Researcher: The target is a thioredoxin family protein from Microbulbifer: MSSSDYWEPYSAERLETARSEGRAVLANMTAAWCITCLMNEKAVLSSTEVSDALERLNVVALKGDWTNQDPRISELLAKYGRTSVPLYLLYPADGGDAKILPQILSQDDLLQELENAVDSPLSTGVTQ

The starting binder is a nanobody, numbered sequentially along its chain: EVQLVESGGGLVQAGGSLRLSCVASGIISDDRLIAWYRQPPGNERDWVATIINDITVYADSVKGRFTVSRDNAKNTLYLQMNSLEPEDTATYYCWDPESDIWGQGTLVTVSS

A model of the two together, with the target as the first chain:
Amino acid sequence: MSSSDYWEPYSAERLETARSEGRAVLANMTAAWCITCLMNEKAVLSSTEVSDALERLNVVALKGDWTNQDPRISELLAKYGRTSVPLYLLYPADGGDAKILPQILSQDDLLQELENAVDSPLSTGVTQ
Amino acid sequence: EVQLVESGGGLVQAGGSLRLSCVASGIISDDRLIAWYRQPPGNERDWVATIINDITVYADSVKGRFTVSRDNAKNTLYLQMNSLEPEDTATYYCWDPESDIWGQGTLVTVSS
């Protein structure tokens, strides 16, 4: 069964590896002092619906802990024009550009985004 | 631009109490997140506590001993430190993530 510890530590190397394996990646840049981050974790990311979807869709979940402003995470934030957390990025399985998700998460919207991130136009019949 | 000034540090015996102040030179609204950090001698800065609106969050090492509060009329945040231990010895800073502004710090020394 899936567990509540599905997060792996974020690193650029781990992200590159997951993407080279053809897996979608949910990246969660967060901090212990970040109230919005804590609310999203409690209300959405810790839900069994999300953990089951991540497992079923084979999505790699990476957590970047910015509590003490790790410069490697600061660099990622800056790449996406952000000066602070939260930052939620969804990298599609086909290797396309990451999608920036809203700072306030919705469970239903996240589940739909996860499905979209693994759908391939070649394998699912592309919307006409 | 926000400027932050900490004060209230000093020498205190283990088991004692101390209250730190963080005075802002700008308007600090309830919905502005402000954090307290500390840097023990020879170590990196560690997060201590955060306040936004009425919500406070604390590092595990200080839960139950430290309390953050705010006085908006004075543009001041407080860190009440009780049951102090020698491991609490550090320079204490407040930080405004929105502007990325830090105070100069105030030294707290807890003697055994």
């Amino acid at each position: 069964m899936s567990s509540s510890d599905y997060w792996e530590p974020y690193s650029a190397e781990r992200l590159e590896t997951a993407r080279s394996e053809g897996r979608a990646v949910l990246a969660n840049m967060t901090a212990a002092w970040c109230i919005t981050c804590l609310m999203n974790e409690k209300a959405v990311l810790s839900s069994t619906e999300v953990s089951d979807a991540l497992e079923r869709l084979n999505v790699v979940a990476l957590k970047g802990d910015w509590t003490n402003q790790d410069p490697r995470i600061s660099e990622l934030l800056a790449k996406y024009g952000r000066t602070s957390v939260p930052l939620y990025l969804l990298y599609p399985a086909d290797g396309g550009d990451a999608k920036i998700l809203p700072q306030i998460l919705s469970q239903d919207d996240l589940l739909q985004e996860l499905e979209n991130a693994v759908d391939s136009p070649l394998s699912t019949g592309v919307t006409q | 631009e926000v400027q932050l000034v900490e004060s209230g540090g000093g020498l205190v015996q283990a088991g004692g109490s101390l209250r730190l102040s963080c005075v802002a030179s700008g308007i600090i609204s309830d919905d502005r997140l402000i954090a307290w950090y500390r840097q023990p001698p020879g170590n990196e800065r560690d997060w201590v506590a955060t306040i936004i609106n009425d919500i406070t969050v604390y590092a595990d090492s200080v839960k139950g001993r430290f309390t953050v509060s705010r006085d908006n009329a004075k543009n001041t945040l407080y860190l009440q430190m009780n049951s102090l231990e020698p491991e609490d010895t550090a320079t204490y800073y407040c930080w405004d993530p929105e502007s990325d502004i830090w105070g100069q710090g105030t030294l707290v020394t807890v003697s055994s």

Modeller: All structures and binding effects here are computed predictions, with nothing measured in an assay.

Researcher: In the first round, should the binder's Trp95Tyr/Asp100Ser be considered a predicted gain in binding?

Modeller: No, it is predicted to lose binding against the starting design, our reference. In CDR3, Trp95 packs against target Trp33 and Gln69, while Asp100 grazes Gln69. The variant has no reliable pose. Tyrosine's smaller ring may cover less of that surface, though either substitution could be responsible.

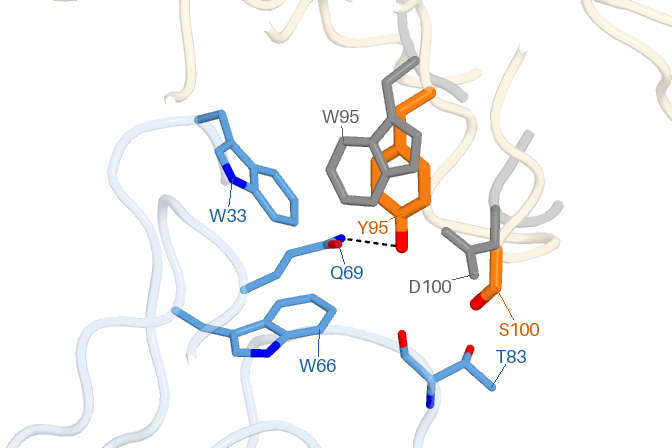
Trp95Tyr/Asp100Ser near target Trp33 and Gln69, with old side chains gray, new ones orange and target residues blue. Dashes in these pictures mark polar contacts in a single prediction; only those that persist from model to model count as bonds in the text.

Researcher: Is Leu33Ile/Thr50Ser a predicted downgrade from the reference?

Modeller: Yes, a downgrade. The binder's Leu33, in CDR1, and Thr50, in CDR2, both rest on target Trp33, and the variant's placement is uncertain. Moving a branch and removing a methyl group may together loosen the fit around that ring.

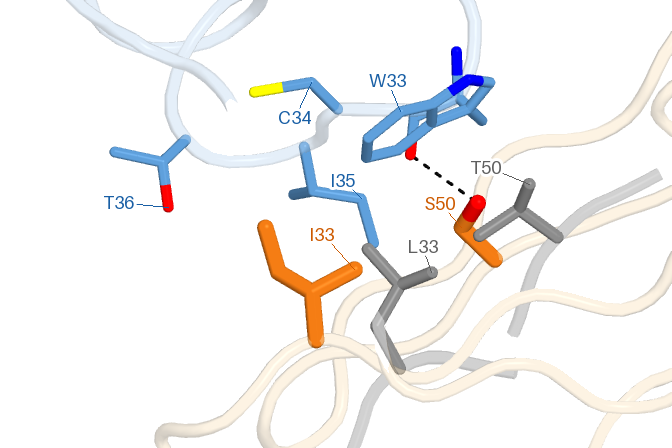
Leu33Ile/Thr50Ser beside target Trp33 and Ile35.

Researcher: How should Thr50Val/Asp100Arg rank in predicted binding?

Modeller: Below the reference. Valine replaces a hydroxyl with a methyl beside target Trp33, and arginine reverses the charge near target Gln69. No dependable complex emerges to show which matters.

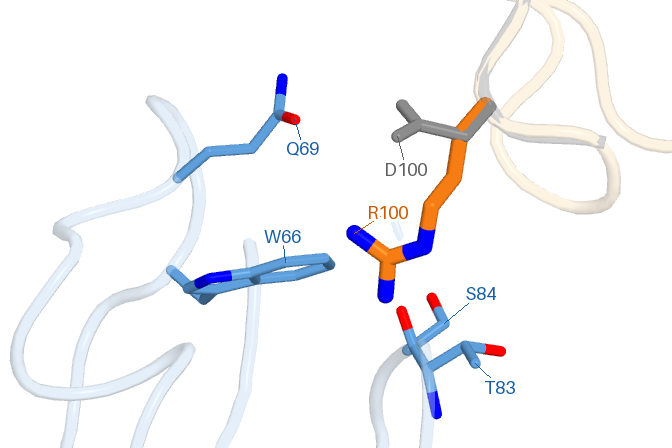
Asp100Arg laid onto the earlier pose, near target Gln69 and Thr83.

Researcher: Is Ile34Leu expected to be an upgrade or a downgrade?

Modeller: A downgrade. This CDR1 residue has no steady contact with the target, yet the pose becomes unreliable. Contacts don't explain it; an indirect effect on the neighbouring binder Leu33 is possible.

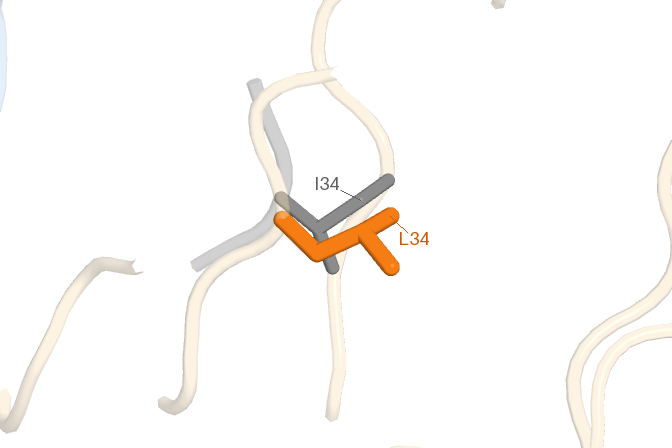
Ile34Leu, with no target residue close enough to draw.

Researcher: Does Ile52Ala/Trp95Met gain binding in the predictions?

Modeller: No, it loses binding, and the binder has no settled position. Ile52 in CDR2 lies against target Ile35, and Trp95 against target Trp33 and Gln69. Both replacements are smaller, so the pair probably gives up nonpolar contact in two places.

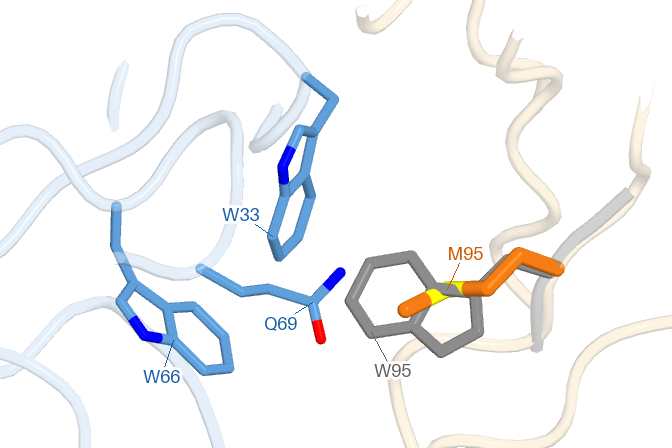
Trp95Met laid onto the earlier pose, by target Trp33 and Gln69.

Researcher: Should we expect Leu33Phe/Trp95Tyr to be a downgrade?

Modeller: Yes, that is the prediction. Both original side chains meet target Trp33. Aromatic rings can pack well against tryptophan, but this pair yields no trustworthy pose, suggesting that shape matters beyond aromatic character.

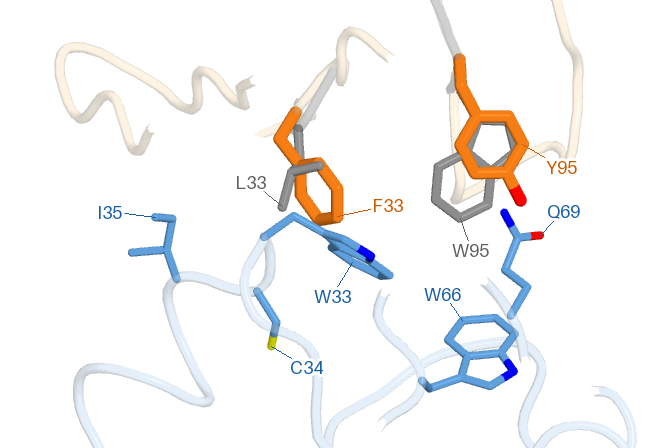
Leu33Phe/Trp95Tyr laid onto the earlier pose, around target Trp33, Ile35 and Gln69.

Researcher: Where does the model rank Thr50Val/Ile55Leu?

Modeller: Below the reference. In CDR2, Thr50 contacts target Trp33 and Ile55 contacts target Ile35. Both replacements are nonpolar and keep about the same size, yet the docking becomes uncertain. Valine at 50 has now appeared in two losses, but never alone.

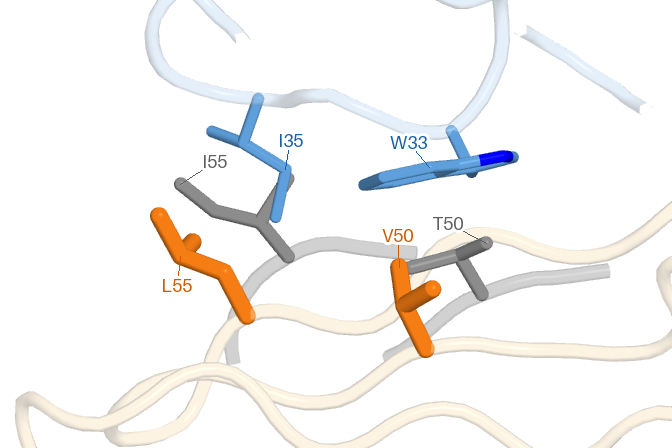
Thr50Val/Ile55Leu next to target Trp33 and Ile35.

Researcher: For predicted binding, is Asp100Trp an upgrade or a downgrade?

Modeller: A downgrade. Aspartate only brushes target Gln69, and tryptophan gives no credible pose in which to gain contact. The bulk may fit poorly, or aspartate may help shape CDR3, which would also fit the losses involving serine and arginine here.

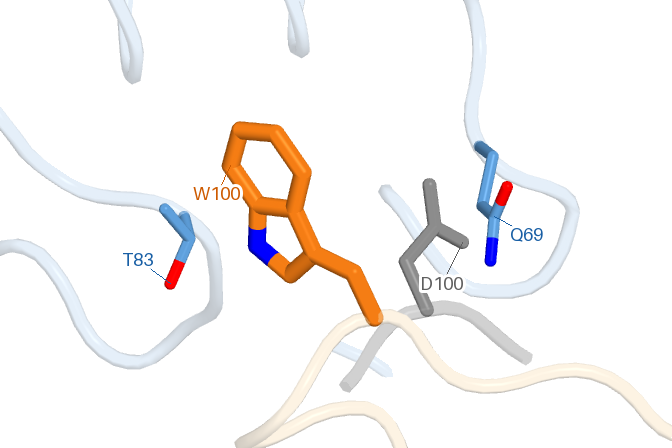
Asp100Trp near target Gln69 and Thr83.

Researcher: Should Thr50Ser/Pro97Ser count as a computed gain in binding?

Modeller: Yes, it gains predicted binding and becomes the reference. Ser50 touches target Trp33 more lightly than threonine does, and Ser97 in CDR3 gives up proline's faint contacts with target Trp33 and Ser84. Meanwhile, the binder's framework Tyr37 gains a hydrogen bond to target Gln69. A smaller side chain or a freer loop may let the binder settle differently. Since Ser50 also appears in a losing pair, I can't credit it alone.

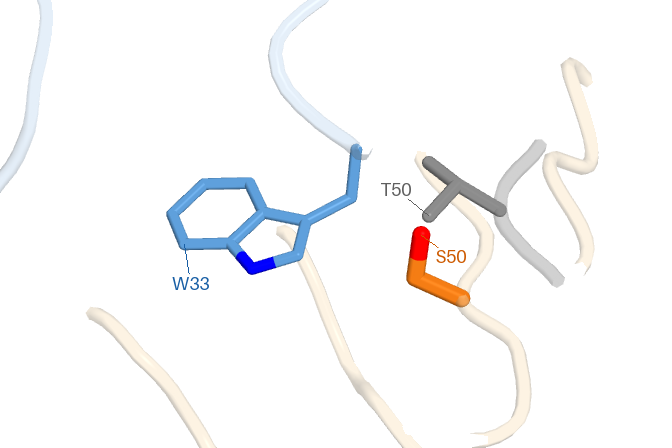
Thr50Ser beside target Trp33.

Researcher: Is Val57Trp a predicted downgrade from this new reference?

Modeller: Yes, a large one. Val57 in CDR2 just reaches target Ala32 and Ile35, whereas the tryptophan variant can't be placed reliably. Its rigid double ring is probably too big for that space.

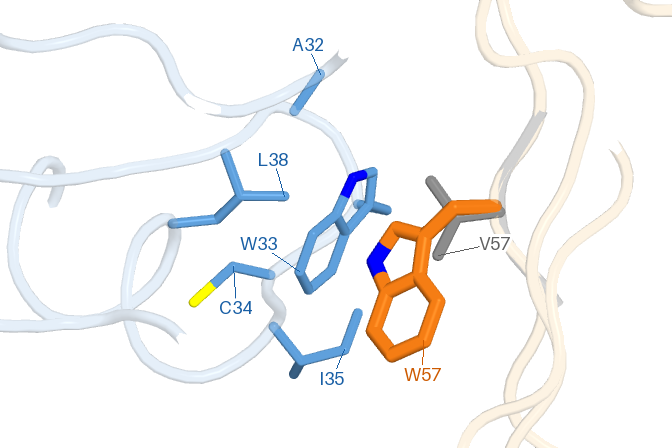
Val57Trp laid onto the earlier pose, among target Ala32, Trp33, Ile35 and Leu38.

Researcher: How does Trp95Gly rank in the predictions?

Modeller: Far below the reference, where Trp95 lies against target Gln69. Glycine removes the whole side chain and loosens the backbone, leaving no convincing pose. This single substitution, with the earlier tyrosine and methionine pairs, suggests that the broad ring is important.

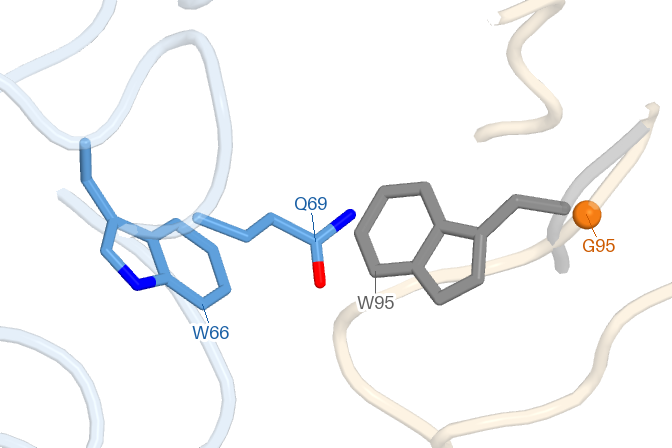
Trp95Gly laid onto the earlier pose, near target Trp66 and Gln69.

Researcher: Is Leu33Ile/Ile55Tyr modelled as an upgrade or a downgrade?

Modeller: A steep downgrade, with the binding arrangement unresolved. Binder Leu33 packs against target Trp33, and Ile55 now only skims target Ile35. Isoleucine's branch near the backbone or tyrosine's bulk could upset the fit, but their effects can't be separated.

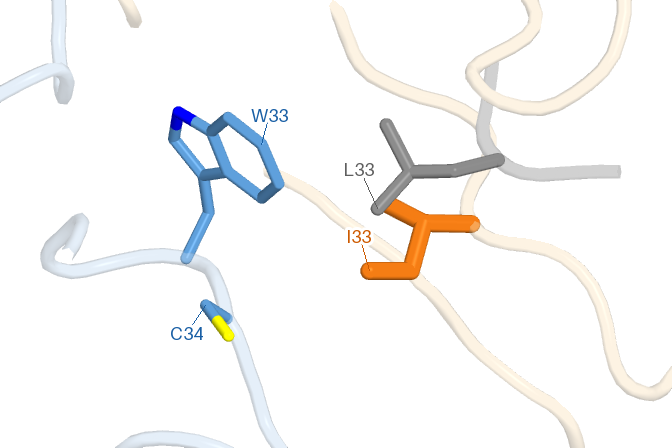
Leu33Ile beside target Trp33 and Cys34.

Researcher: Is Ser50Glu/Ile55Val expected to gain binding?

Modeller: No, predicted binding falls sharply and no clear pose remains. Ser50 and Ile55 lightly touch target Trp33 and Ile35, respectively. Glutamate may be too long and too charged for that nonpolar spot, while valine has less reach than isoleucine.

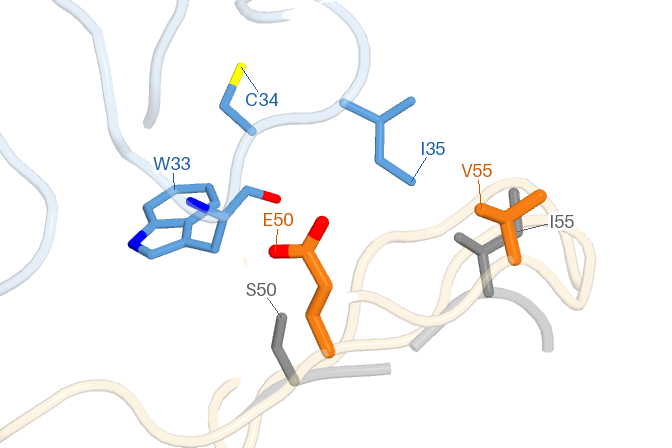
Ser50Glu/Ile55Val near target Trp33 and Ile35.

Researcher: Would the predictions make Val57Leu a downgrade?

Modeller: No, a large upgrade, and it is carried forward as the reference. Valine's marginal contacts with target Ala32 and Ile35 give way to leucine packing against both Trp33 and Ile35. One extra carbon seems to supply the reach to bridge these hydrophobic side chains without tryptophan's bulk.

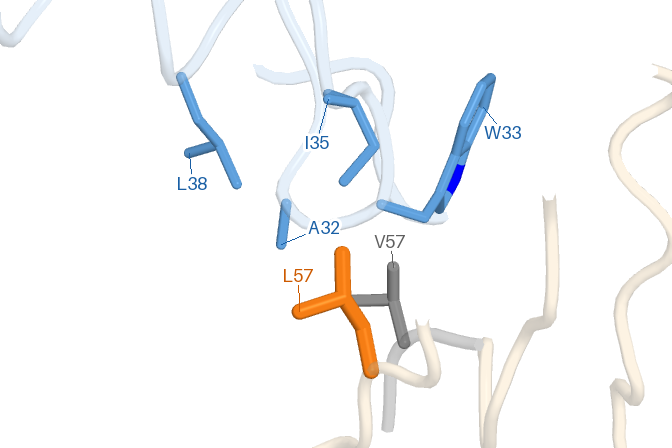
Val57Leu among target Ala32, Trp33, Ile35 and Leu38.

Researcher: Where does Asp30Glu/Ile52Gln stand in predicted binding?

Modeller: Above the reference, which it replaces. Position 30 in CDR1 has no steady target contact with either side chain, and Gln52 grazes target Ile35 just as isoleucine does by this stage. The contacts don't account for the gain. A polar residue may suit the edge of the interface, but neither substitution is isolated.

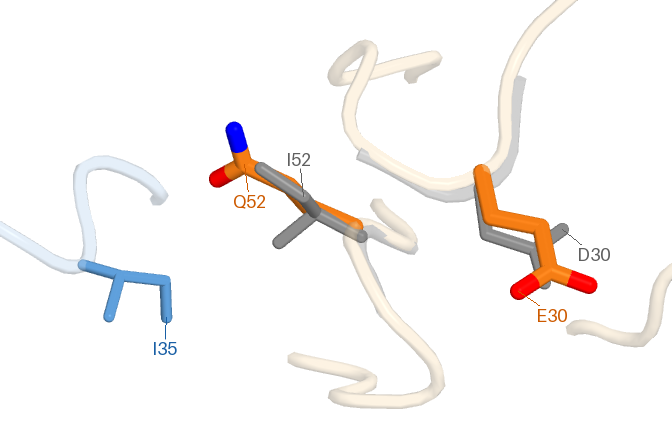
Ile52Gln/Asp30Glu, with target Ile35.

Researcher: Is Leu33Arg/Ser50Gly a predicted upgrade or downgrade?

Modeller: Neither; it is a sideways move, so the reference stays. The pose changes, however. Leu33 and Ser50 both touch target Trp33, whereas Arg33 packs against target Met39 and Ile104 and hydrogen-bonds to Asn40, and Gly50 brushes Met39. Arginine's long chain and polar tip appear to suit this other arrangement, with no net advantage.

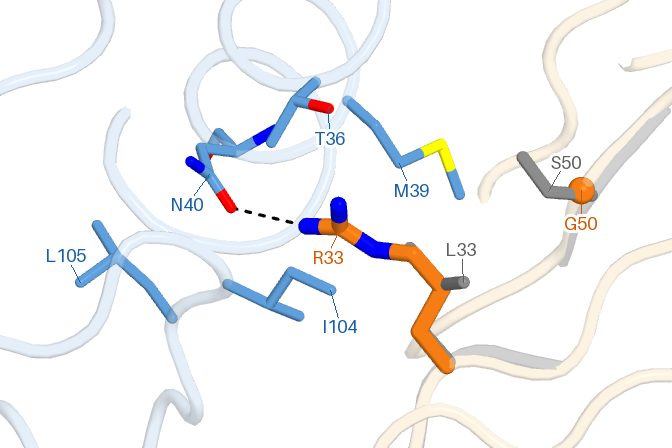
Leu33Arg/Ser50Gly with the old binder laid onto the new pose, near target Met39, Asn40 and Ile104.

Researcher: Does the model give Ser50Met/Asp100Thr a gain in binding?

Modeller: No, a heavy predicted loss, with no secure placement. Ser50 makes slight contact with target Trp33, as Asp100 does with target Gln69. Methionine may crowd the target's ring, although every replacement of Asp100 has also accompanied a loss.

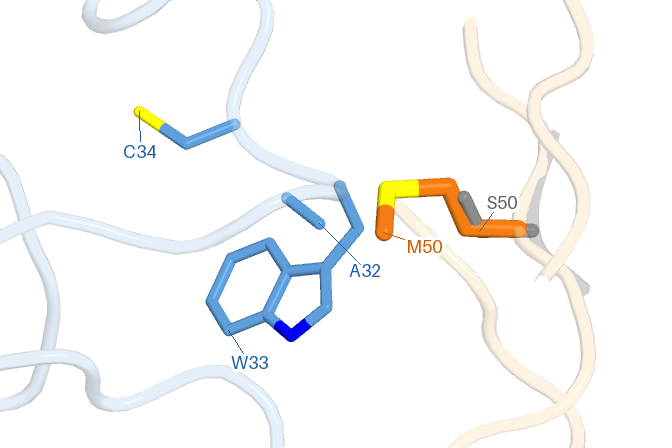
Ser50Met laid onto the earlier pose, by target Ala32, Trp33 and Cys34.

Researcher: Should Gln52Leu/Leu57Ile be considered a predicted downgrade?

Modeller: Yes, a large one. Leu52 packs against target Ile35, which glutamine only grazes. Ile57 contacts target Trp33 and Ile35, while Leu57 in the current reference packs on Trp33 alone. Elsewhere, though, the binder's framework Trp102 loses its contact with target Gln69. Tighter packing at Ile35 may tilt the binder away from Gln69, so local gains need not help the whole interface.

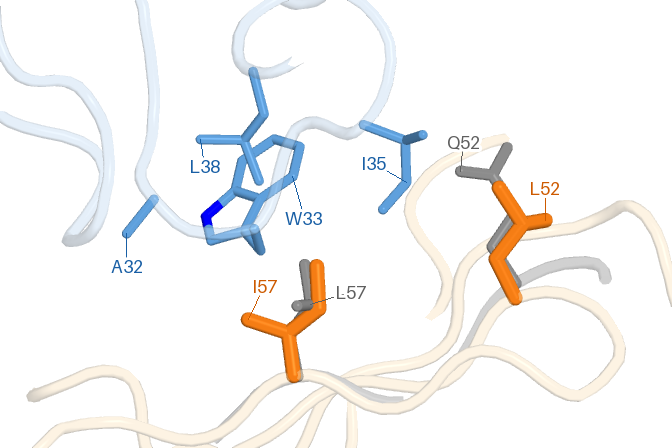
Leu57Ile/Gln52Leu among target Ala32, Trp33, Ile35 and Leu38.

Researcher: Which design is best overall?

Modeller: The one carrying Asp30Glu/Thr50Ser/Ile52Gln/Val57Leu/Pro97Ser. It has a confidently modelled interface and is predicted to bind far better than the starting design: EVQLVESGGGLVQAGGSLRLSCVASGIISEDRLIAWYRQPPGNERDWVASIQNDITLYADSVKGRFTVSRDNAKNTLYLQMNSLEPEDTATYYCWDSESDIWGQGTLVTVSS

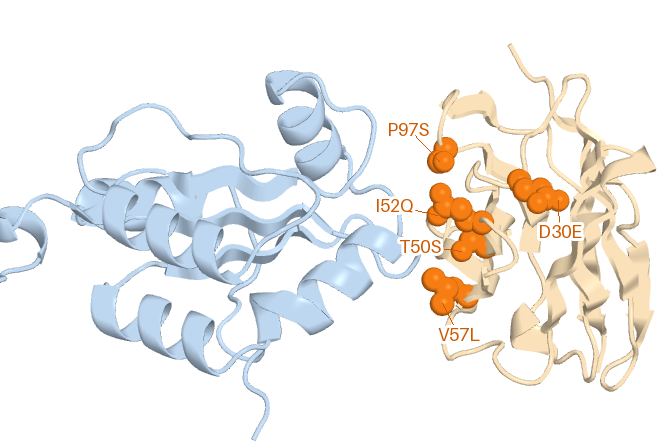
The final complex, target pale blue and binder pale orange, with side chains that differ from the start as orange spheres.

Researcher: What does this target want from a binder?

Modeller: The predictions favor a close, largely nonpolar fit around target Trp33, supplied by the binder's Leu33, Leu57, Trp95 and framework Trp47, with Ile55 against the target's helical Ile35. Framework Tyr37 adds hydrogen bonds to target Trp33, Gln69 and the backbone of Thr67. Trp47 also packs against target Ala32 and Thr67 and makes a backbone hydrogen bond to Asn68, while Trp95 and Trp102 cover Gln69. Those framework residues are never varied, so their importance is inferred from contacts.

The clearest preferences are a medium-sized leucine at binder position 57 and the large ring at 95, along with keeping Ile34 and Asp100. Evidence from paired substitutions more tentatively favors a small residue at 50, a polar one at 52, serine at 97 and glutamate at 30. The predictions argue against tryptophan at 57 or 100, long side chains at 50, and extra packing on target Ile35 that comes at the expense of Gln69.